A phenylalanine on a helix is the only aromatic residue in the site considered here, on a bacterial Nif11 domain-containing protein. Around it lie aliphatic, polar and charged side chains.

Target sequence: MSTVQPKSEQLKKAVKWISEKRKENPDINLTKLVDQAGFQFDLSPKDSQFLLRLVRDDDSQNSA

Starting nanobody: QVQLQESGGGLVQAGGSLRLSCAASERSFLINAMGWFRQGPGKEREFAAAIRWSGGSTYYADSVKGRFTISRDNDKNTVYLQMNSLKPDDTAVYYCAAGIWFRNPDDTEEFLFLYWGQGTQVTVSS

Structure prediction before any mutation:
Amino acid sequence: MSTVQPKSEQLKKAVKWISEKRKENPDINLTKLVDQAGFQFDLSPKDSQFLLRLVRDDDSQNSA
Amino acid sequence: QVQLQESGGGLVQAGGSLRLSCAASERSFLINAMGWFRQGPGKEREFAAAIRWSGGSTYYADSVKGRFTISRDNDKNTVYLQMNSLKPDDTAVYYCAAGIWFRNPDDTEEFLFLYWGQGTQVTVSS
Repeated sequence: MSTVQPKSEQLKKAVKWISEKRKENPDINLTKLVDQAGFQFDLSPKDSQFLLRLVRDDDSQNSA
Repeated sequence: QVQLQESGGGLVQAGGSLRLSCAASERSFLINAMGWFRQGPGKEREFAAAIRWSGGSTYYADSVKGRFTISRDNDKNTVYLQMNSLKPDDTAVYYCAAGIWFRNPDDTEEFLFLYWGQGTQVTVSS
């Protein structure tokens, strides 16, 4: 599907989709999920890298 | 799905105070911040305040700084907005939001708000 949505809307949809997939399967591979979201939501390389960074640098992972 | 439920709106005289609450139905992966926006009559929705779940860092629009205080109760998945010294210009629908705080590679901070409440009316009479 060709998209005319602003890039932030596509990214917002991707984040929500990842959250739901993680909720359905907590053991899911997050890097693979980011790759899948990139294709499904037609994310730019920049937005895909941003999404990968969010998953790897999640603030909860840095809490003691 | 994260659902946000606001409460605490109402009618108050100028100089008065109100406390808004917003409860999130669940914690969601990557969601690490909540905040408040408002939309006055004939105006665009504008940022008012935000807070991070971890660390408790707070952020305020200049128009409310010093008068509004955002706080959180992580055990209840709830954020509060204490509004003091209210003015008629504070009259607005106040929306709770939940989303992602992040730091850009150039070290600037940003919010991406993904979930929104239905809004609660605050009316400040003169």

Numbering is sequential along each chain, not by antibody convention. All structures and binding outcomes are computed, with no measurements behind them. Substitutions are made in the binder, and each round is compared with the reference, the best design so far.

## Round 1: Tryptophans in CDR3

L112W and Y115W replace residues resting on target Lys12 and Lys16, respectively. The sequence containing them is predicted to bind about as tightly as before, so the starting design remains the reference. Trp112 adds target Leu11, Val15 and Phe50, and Trp115 hydrogen-bonds to target Glu20. However, the binder shifts and its Arg103 loses a backbone hydrogen bond to target Arg53, perhaps offsetting the gains.

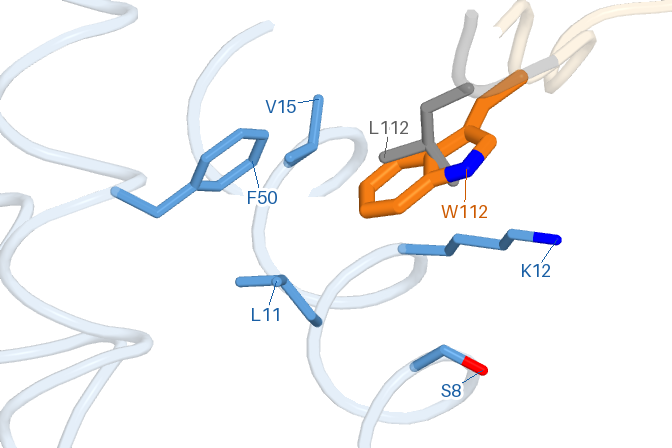
L112W, with the old side chain gray, the new one orange, and target residues including Leu11, Lys12, Val15 and Phe50 blue. Each close-up shows one of several predicted models, with close polar atoms joined by dashes; a bond that most other predictions lack is treated as absent in the text.

## Round 2: CDR1 and CDR2

Here F29W, R52H and S54V are examined. Phe29 lies against target Ile18, Ser19, Arg22, Leu30 and Val55, while the other two lack stable contacts. Predicted binding is diminished. His52 and Val54 reach target Asn62, but Trp29 loses target Ile18 and Ser19, suggesting that the larger ring fits less well.

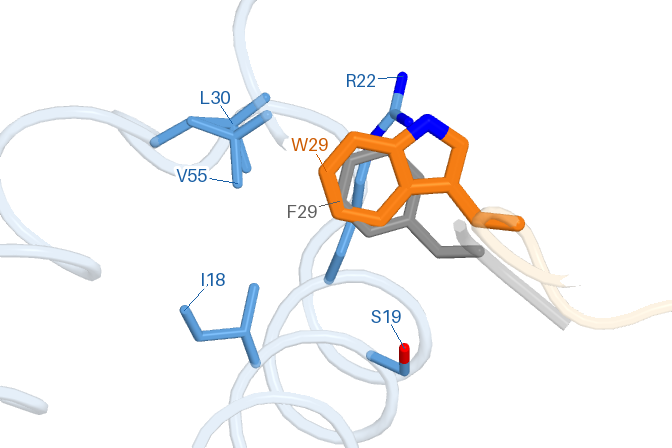
F29W beside target Ile18, Ser19, Arg22, Leu30 and Val55.

## Round 3: CDR1 and CDR3

L30S replaces a leucine touching target Val55 and Asp58, I100L alters the contact with target Leu54, and E110N and F113I change unengaged positions. In this variant, modelled recognition is far poorer than in the reference. No reliable complex emerges, so lost hydrophobic packing at binder position 30 is only one possible cause.

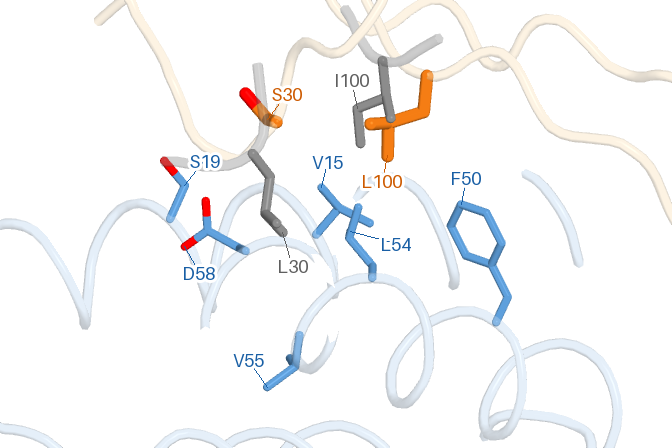
I100L and L30S with target Leu54, Val55 and Asp58.

## Round 4: Positions 32 and 100

N32D changes a residue with no regular partner, and I100Y replaces the isoleucine on target Leu54. Against the reference, the variant loses heavily on predicted affinity. Its placement is uncertain. The target's acidic stretch, Asp57 to Asp59, may repel Asp32, but the two substitutions cannot be judged separately.

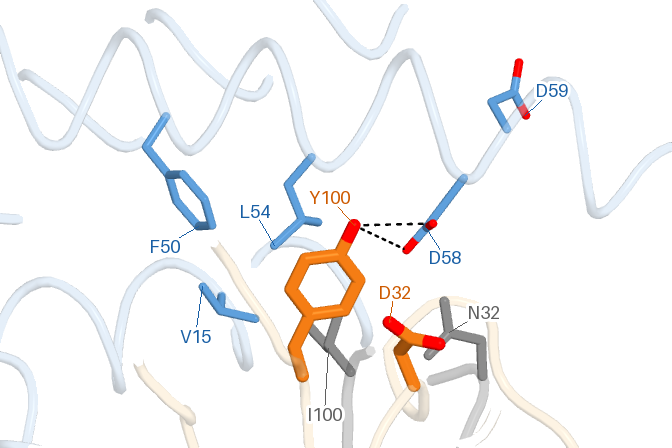
I100Y and N32D with target Leu54, Asp58 and Asp59.

## Round 5: Along CDR3

F102I, N104W and F113E come together. Phe102 covers target Phe50 and Leu54, Asn104 grazes target Arg53, and Phe113 has no lasting contact. The computed verdict is probable impairment. Trp104 meets target Lys7, Leu11 and Phe50, and Glu113 pairs with target Lys12. Yet Ile102 loses target Leu54 and binder Arg103 loses its backbone bond, which may outweigh these additions.

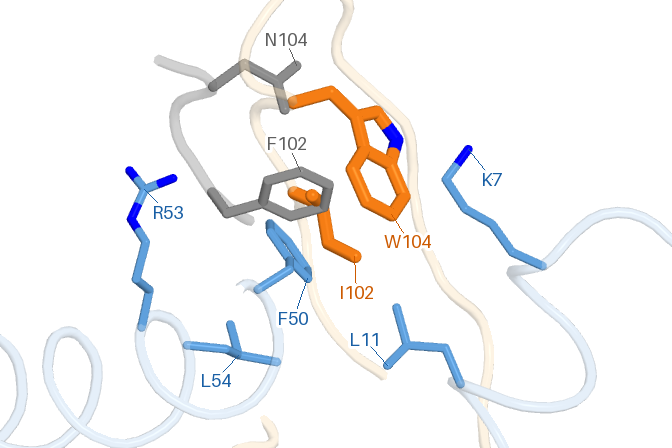
F102I and N104W near target Lys7, Phe50, Arg53 and Leu54.

## Round 6: Positions 29, 32 and 100

F29I removes the ring lying between target Ile18, Arg22 and Val55, N32F adds one at an unengaged position, and I100L reshapes the contact with target Leu54. This sequence is predicted to bind far more loosely. It has no dependable pose to explain why, though losing the Phe29 ring plausibly contributes.

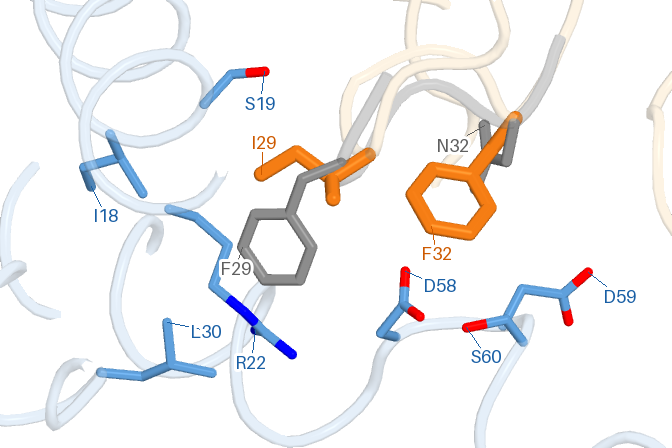
F29I and N32F, laid onto the earlier design's pose, with target Ile18, Arg22, Leu30 and Asp59.

## Round 7: Hydrophobic residues of CDR3

Here F102Y, L112M and F113W are examined. Phe102 touches target Phe50 and Leu54, Leu112 touches target Lys12, and Phe113 has no fixed partner. Predicted binding is enhanced, and all three enter the reference. In a shifted pose, Tyr102 keeps the ring's contacts, Met112 adds target Leu11 and Phe50, and Trp113 makes a backbone hydrogen bond to target Lys12. Flexible methionine may suit this hydrophobic patch, although its contribution is not isolated.

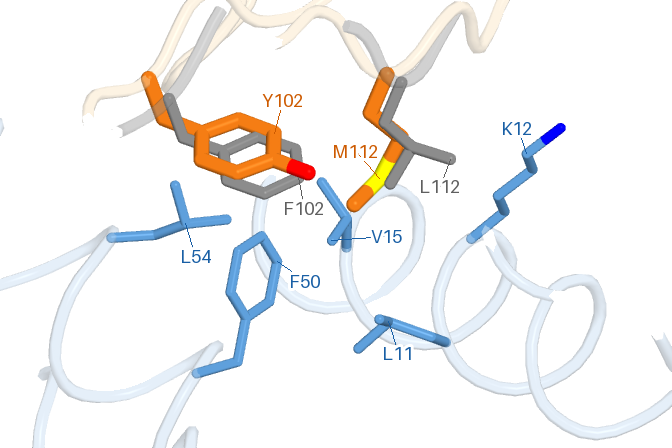
L112M and F102Y with target Leu11, Lys12, Phe50 and Leu54.

## Round 8: Positions 110 to 115

E110Y changes an unengaged residue, while M112E, L114V and Y115Q replace residues that together cover target Leu11, Lys12, Val15, Lys16 and Phe50. Modelled recognition is far poorer than in the reference. No trustworthy pose results, but a charge at position 112 would probably be costly beside target Leu11 and Phe50, despite the nearby lysines.

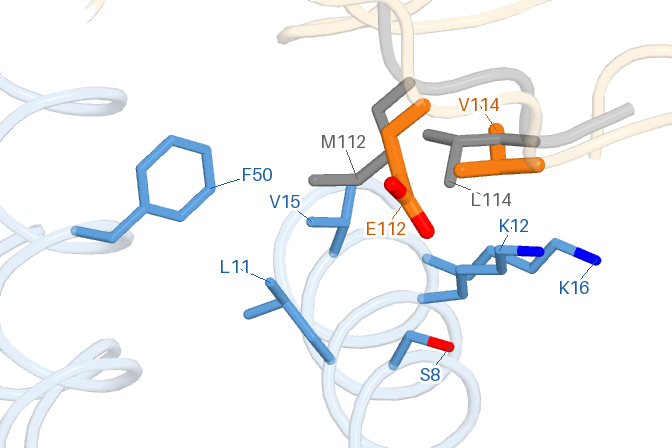
M112E and L114V with target Leu11, Lys12, Val15, Lys16 and Phe50.

## Round 9: Two acidic side chains

G55D and N104E alter positions with no persistent target contact. The variant roughly ties with the reference on predicted affinity and is not kept. Asp55 remains unengaged, while Glu104 forms a salt bridge with target Arg53. Binder Trp113 loses its backbone bond, possibly cancelling any benefit.

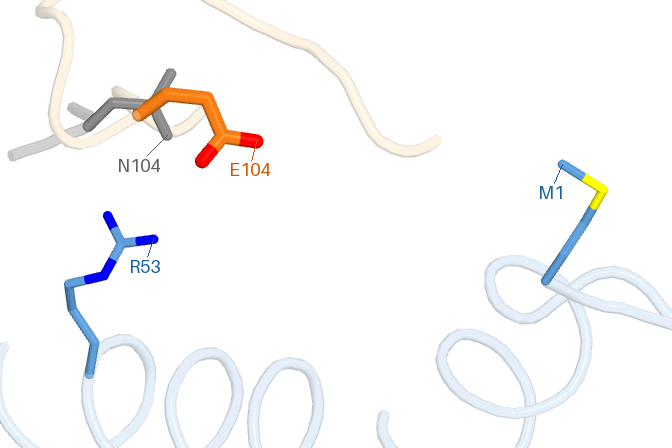
N104E with target Met1 and Arg53.

## Round 10: Aromatic exchanges

F29Y, L30F, I100F and Y115E are combined. Phe29 touches target Ile18, Ser19, Arg22 and Leu30, and binder Leu30 touches target Val55 and Asp58. Ile100 and Tyr115 rest on target Leu54 and Lys16, respectively. The prediction is probable impairment. The pose shifts: Tyr29 hydrogen-bonds to target Asp58 but cedes target Ile18 to Phe30, Phe100 keeps target Leu54, and Glu115 only brushes target Lys16. Extra bulk in CDR1 or lost packing at 115 could be responsible.

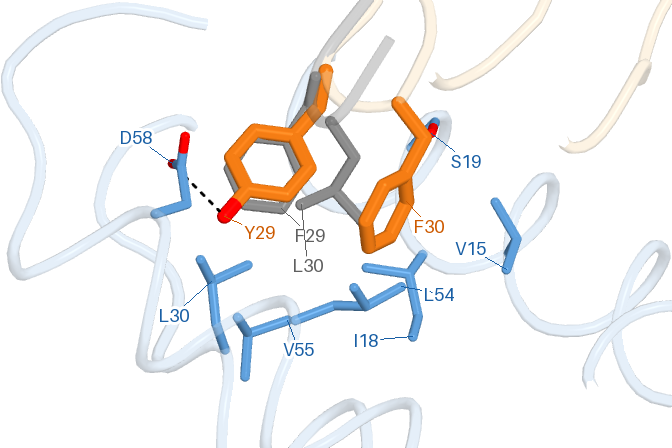
F29Y and L30F with target Val15, Ile18, Ser19, Leu54 and Asp58.

## Round 11: Smaller side chains

I100V trims the residue on target Leu54, and T108S trims one without a stable contact. The sequence containing them is predicted to bind more tightly and becomes the reference. Val100 retains its contact, and Ser108 stays unengaged. Binder Met112 and Leu114 gain packing on target Val15 and Lys16, respectively, although Trp113 loses its backbone bond. The accompanying shift may seat CDR3 more closely.

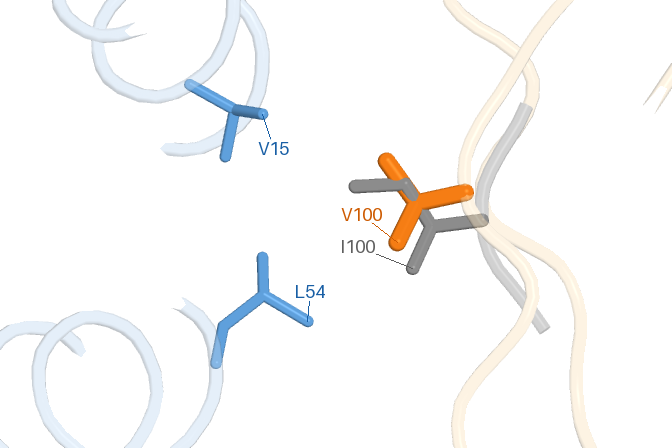
I100V with target Val15 and Leu54.

## Round 12: All three loops

Here S28P, G55D, V100Y and N104E are examined. Ser28 hydrogen-bonds to target Ser19, Gly55 is unengaged, Val100 touches target Leu54, and Asn104 skims target Arg53. Predicted binding is enhanced, and all four are carried forward.

Tyr100 keeps target Leu54 and hydrogen-bonds to target Asp57 and the Ser60 backbone. Glu104 forms salt bridges with target Lys7 and Arg53, and binder Asn32 gains a hydrogen bond to target Asp59. Pro28 and Asp55 offer little contact. Since G55D with N104E only tied earlier, Tyr100 is a plausible contributor, combining nonpolar packing with a polar tip. Its different showing in round 4 may reflect the accompanying N32D or the older background.

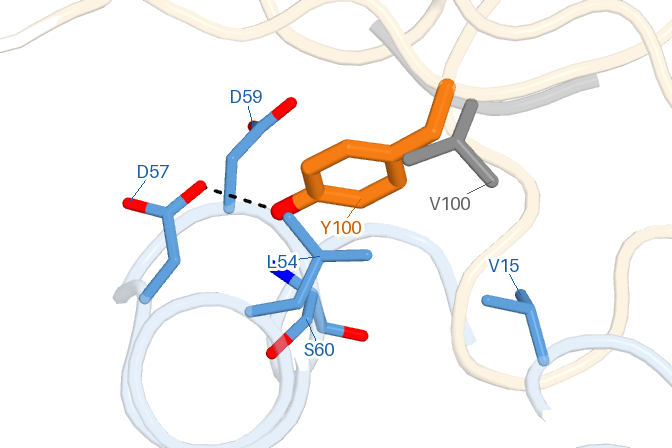
V100Y with target Leu54, Asp57, Asp59 and Ser60.

## Round 13: Positions 100 and 104

Y100I and E104N restore the starting residues, replacing the tyrosine on target Leu54, Asp57 and Ser60 and the glutamate on target Lys7 and Arg53. Modelled recognition is far poorer than in the reference. Ile100 retains only target Leu54, and Asn104 scarcely reaches target Arg53, suggesting that the lost polar contacts matter collectively.

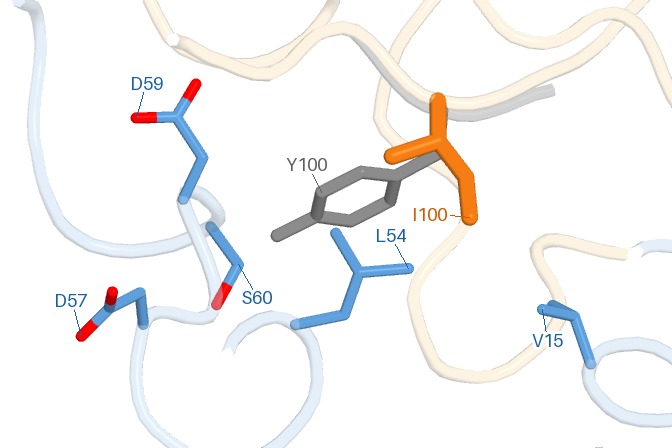
Y100I with target Leu54, Asp57 and Ser60.

## Round 14: Positions 102, 104 and 112

Y102F alters the ring on target Phe50 and Leu54, E104R reverses the charge facing target Lys7 and Arg53, and M112L replaces the methionine on target Lys7, Lys12, Val15 and Phe50. Against the reference, the variant loses heavily on predicted affinity. Phe102 keeps its contacts, but Arg104 forms no salt bridge and Leu112 loses target Val15 and Phe50. Charge repulsion and reduced packing may both contribute.

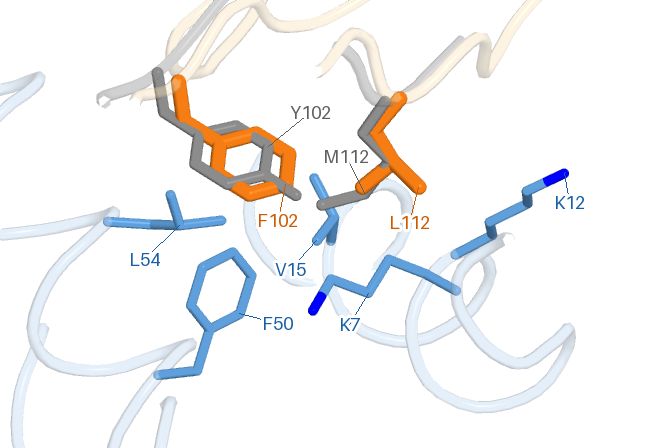
M112L and Y102F with target Lys7, Lys12, Val15, Phe50 and Leu54.

## Round 15: Positions 102 and 104

Y102F takes the hydroxyl from the ring on target Phe50 and Leu54, while E104N neutralizes the partner of target Lys7 and Arg53. The computed verdict is probable impairment, by a wide margin. The pose shifts, Phe102 loses target Leu54, and Asn104 disengages. Rounds 13 to 15 all remove Glu104, which implicates it, though it is never changed alone.

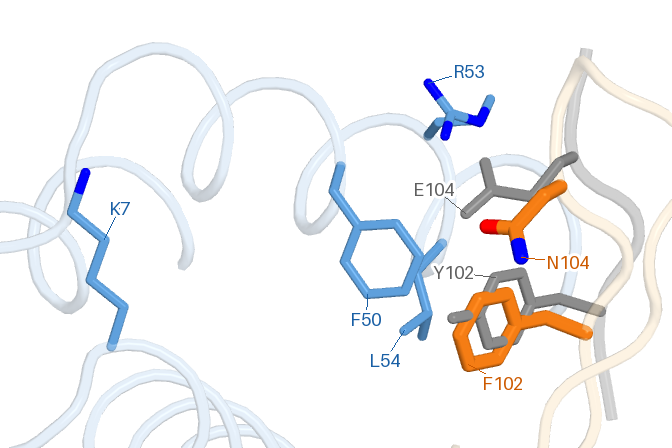
Y102F and E104N with target Lys7, Phe50, Arg53 and Leu54.

## Round 16: Positions 32, 54 and 102

N32S and S54H replace the hydrogen-bond partners of target Asp59, and Y102E replaces the ring on target Phe50 and Leu54. This sequence is predicted to bind far more loosely. Ser32 and His54 hold no stable contacts, and Glu102 sits near target Asp57. Lost bonds, lost packing and like-charge repulsion probably act together.

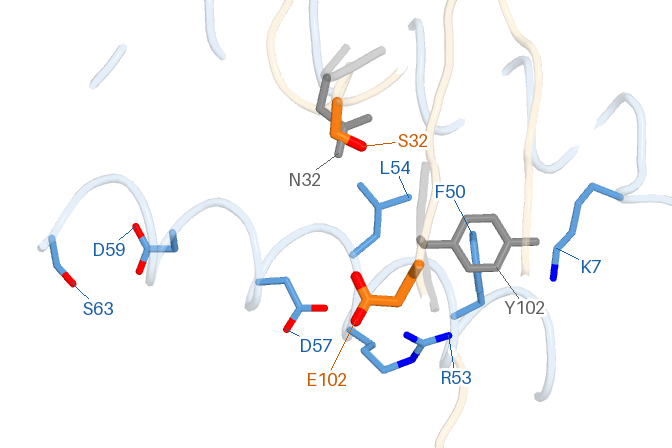
Y102E and N32S with target Phe50, Leu54, Asp57 and Asp59.

## The resulting design

The best design is that of round 12, predicted to bind far better than the start. It carries S28P, G55D, I100Y, F102Y, N104E, T108S, L112M and F113W.

Final sequence: QVQLQESGGGLVQAGGSLRLSCAASERPFLINAMGWFRQGPGKEREFAAAIRWSDGSTYYADSVKGRFTISRDNDKNTVYLQMNSLKPDDTAVYYCAAGYWYREPDDSEEFMWLYWGQGTQVTVSS

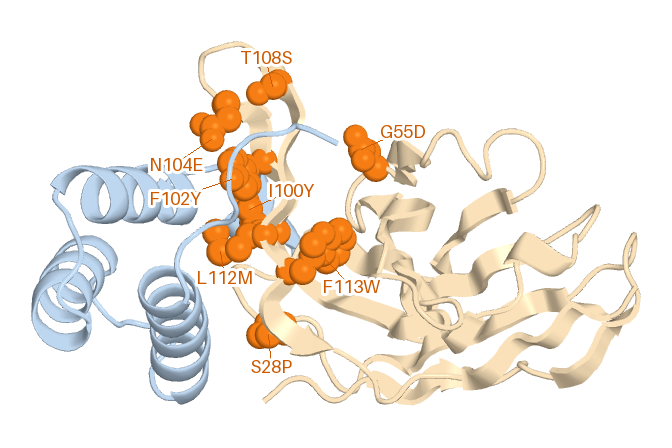
The whole final complex, with the target pale blue, the binder pale orange, and side chains that differ from the start as orange spheres.

## What the target wants

The predictions favor broad hydrophobic coverage of the target's helices. In CDR1, Phe29 and Leu30 cover the surface around target Ile18 and Val55. In CDR3, the favored arrangement has an aromatic ring at 102 on target Phe50 and Leu54, a flexible nonpolar residue at 112 reaching target Val15 and Phe50, and Leu114 and Tyr115 along target Lys16.

They also favor matched polar partners around this core: tyrosine at 100 for target Asp57 and Ser60, glutamate at 104 for target Lys7 and Arg53, and neutral hydrogen-bond donors, Asn32 and Ser54, for target Asp59.

The predictions argue against acidic residues at binder positions 32, 102 and 112, replacing Phe29, and removing or reversing the charge at 104 once this network is in place. Added bulk and extra contacts do not reliably improve predicted binding. Because every round combines substitutions, each single-position preference remains an inference.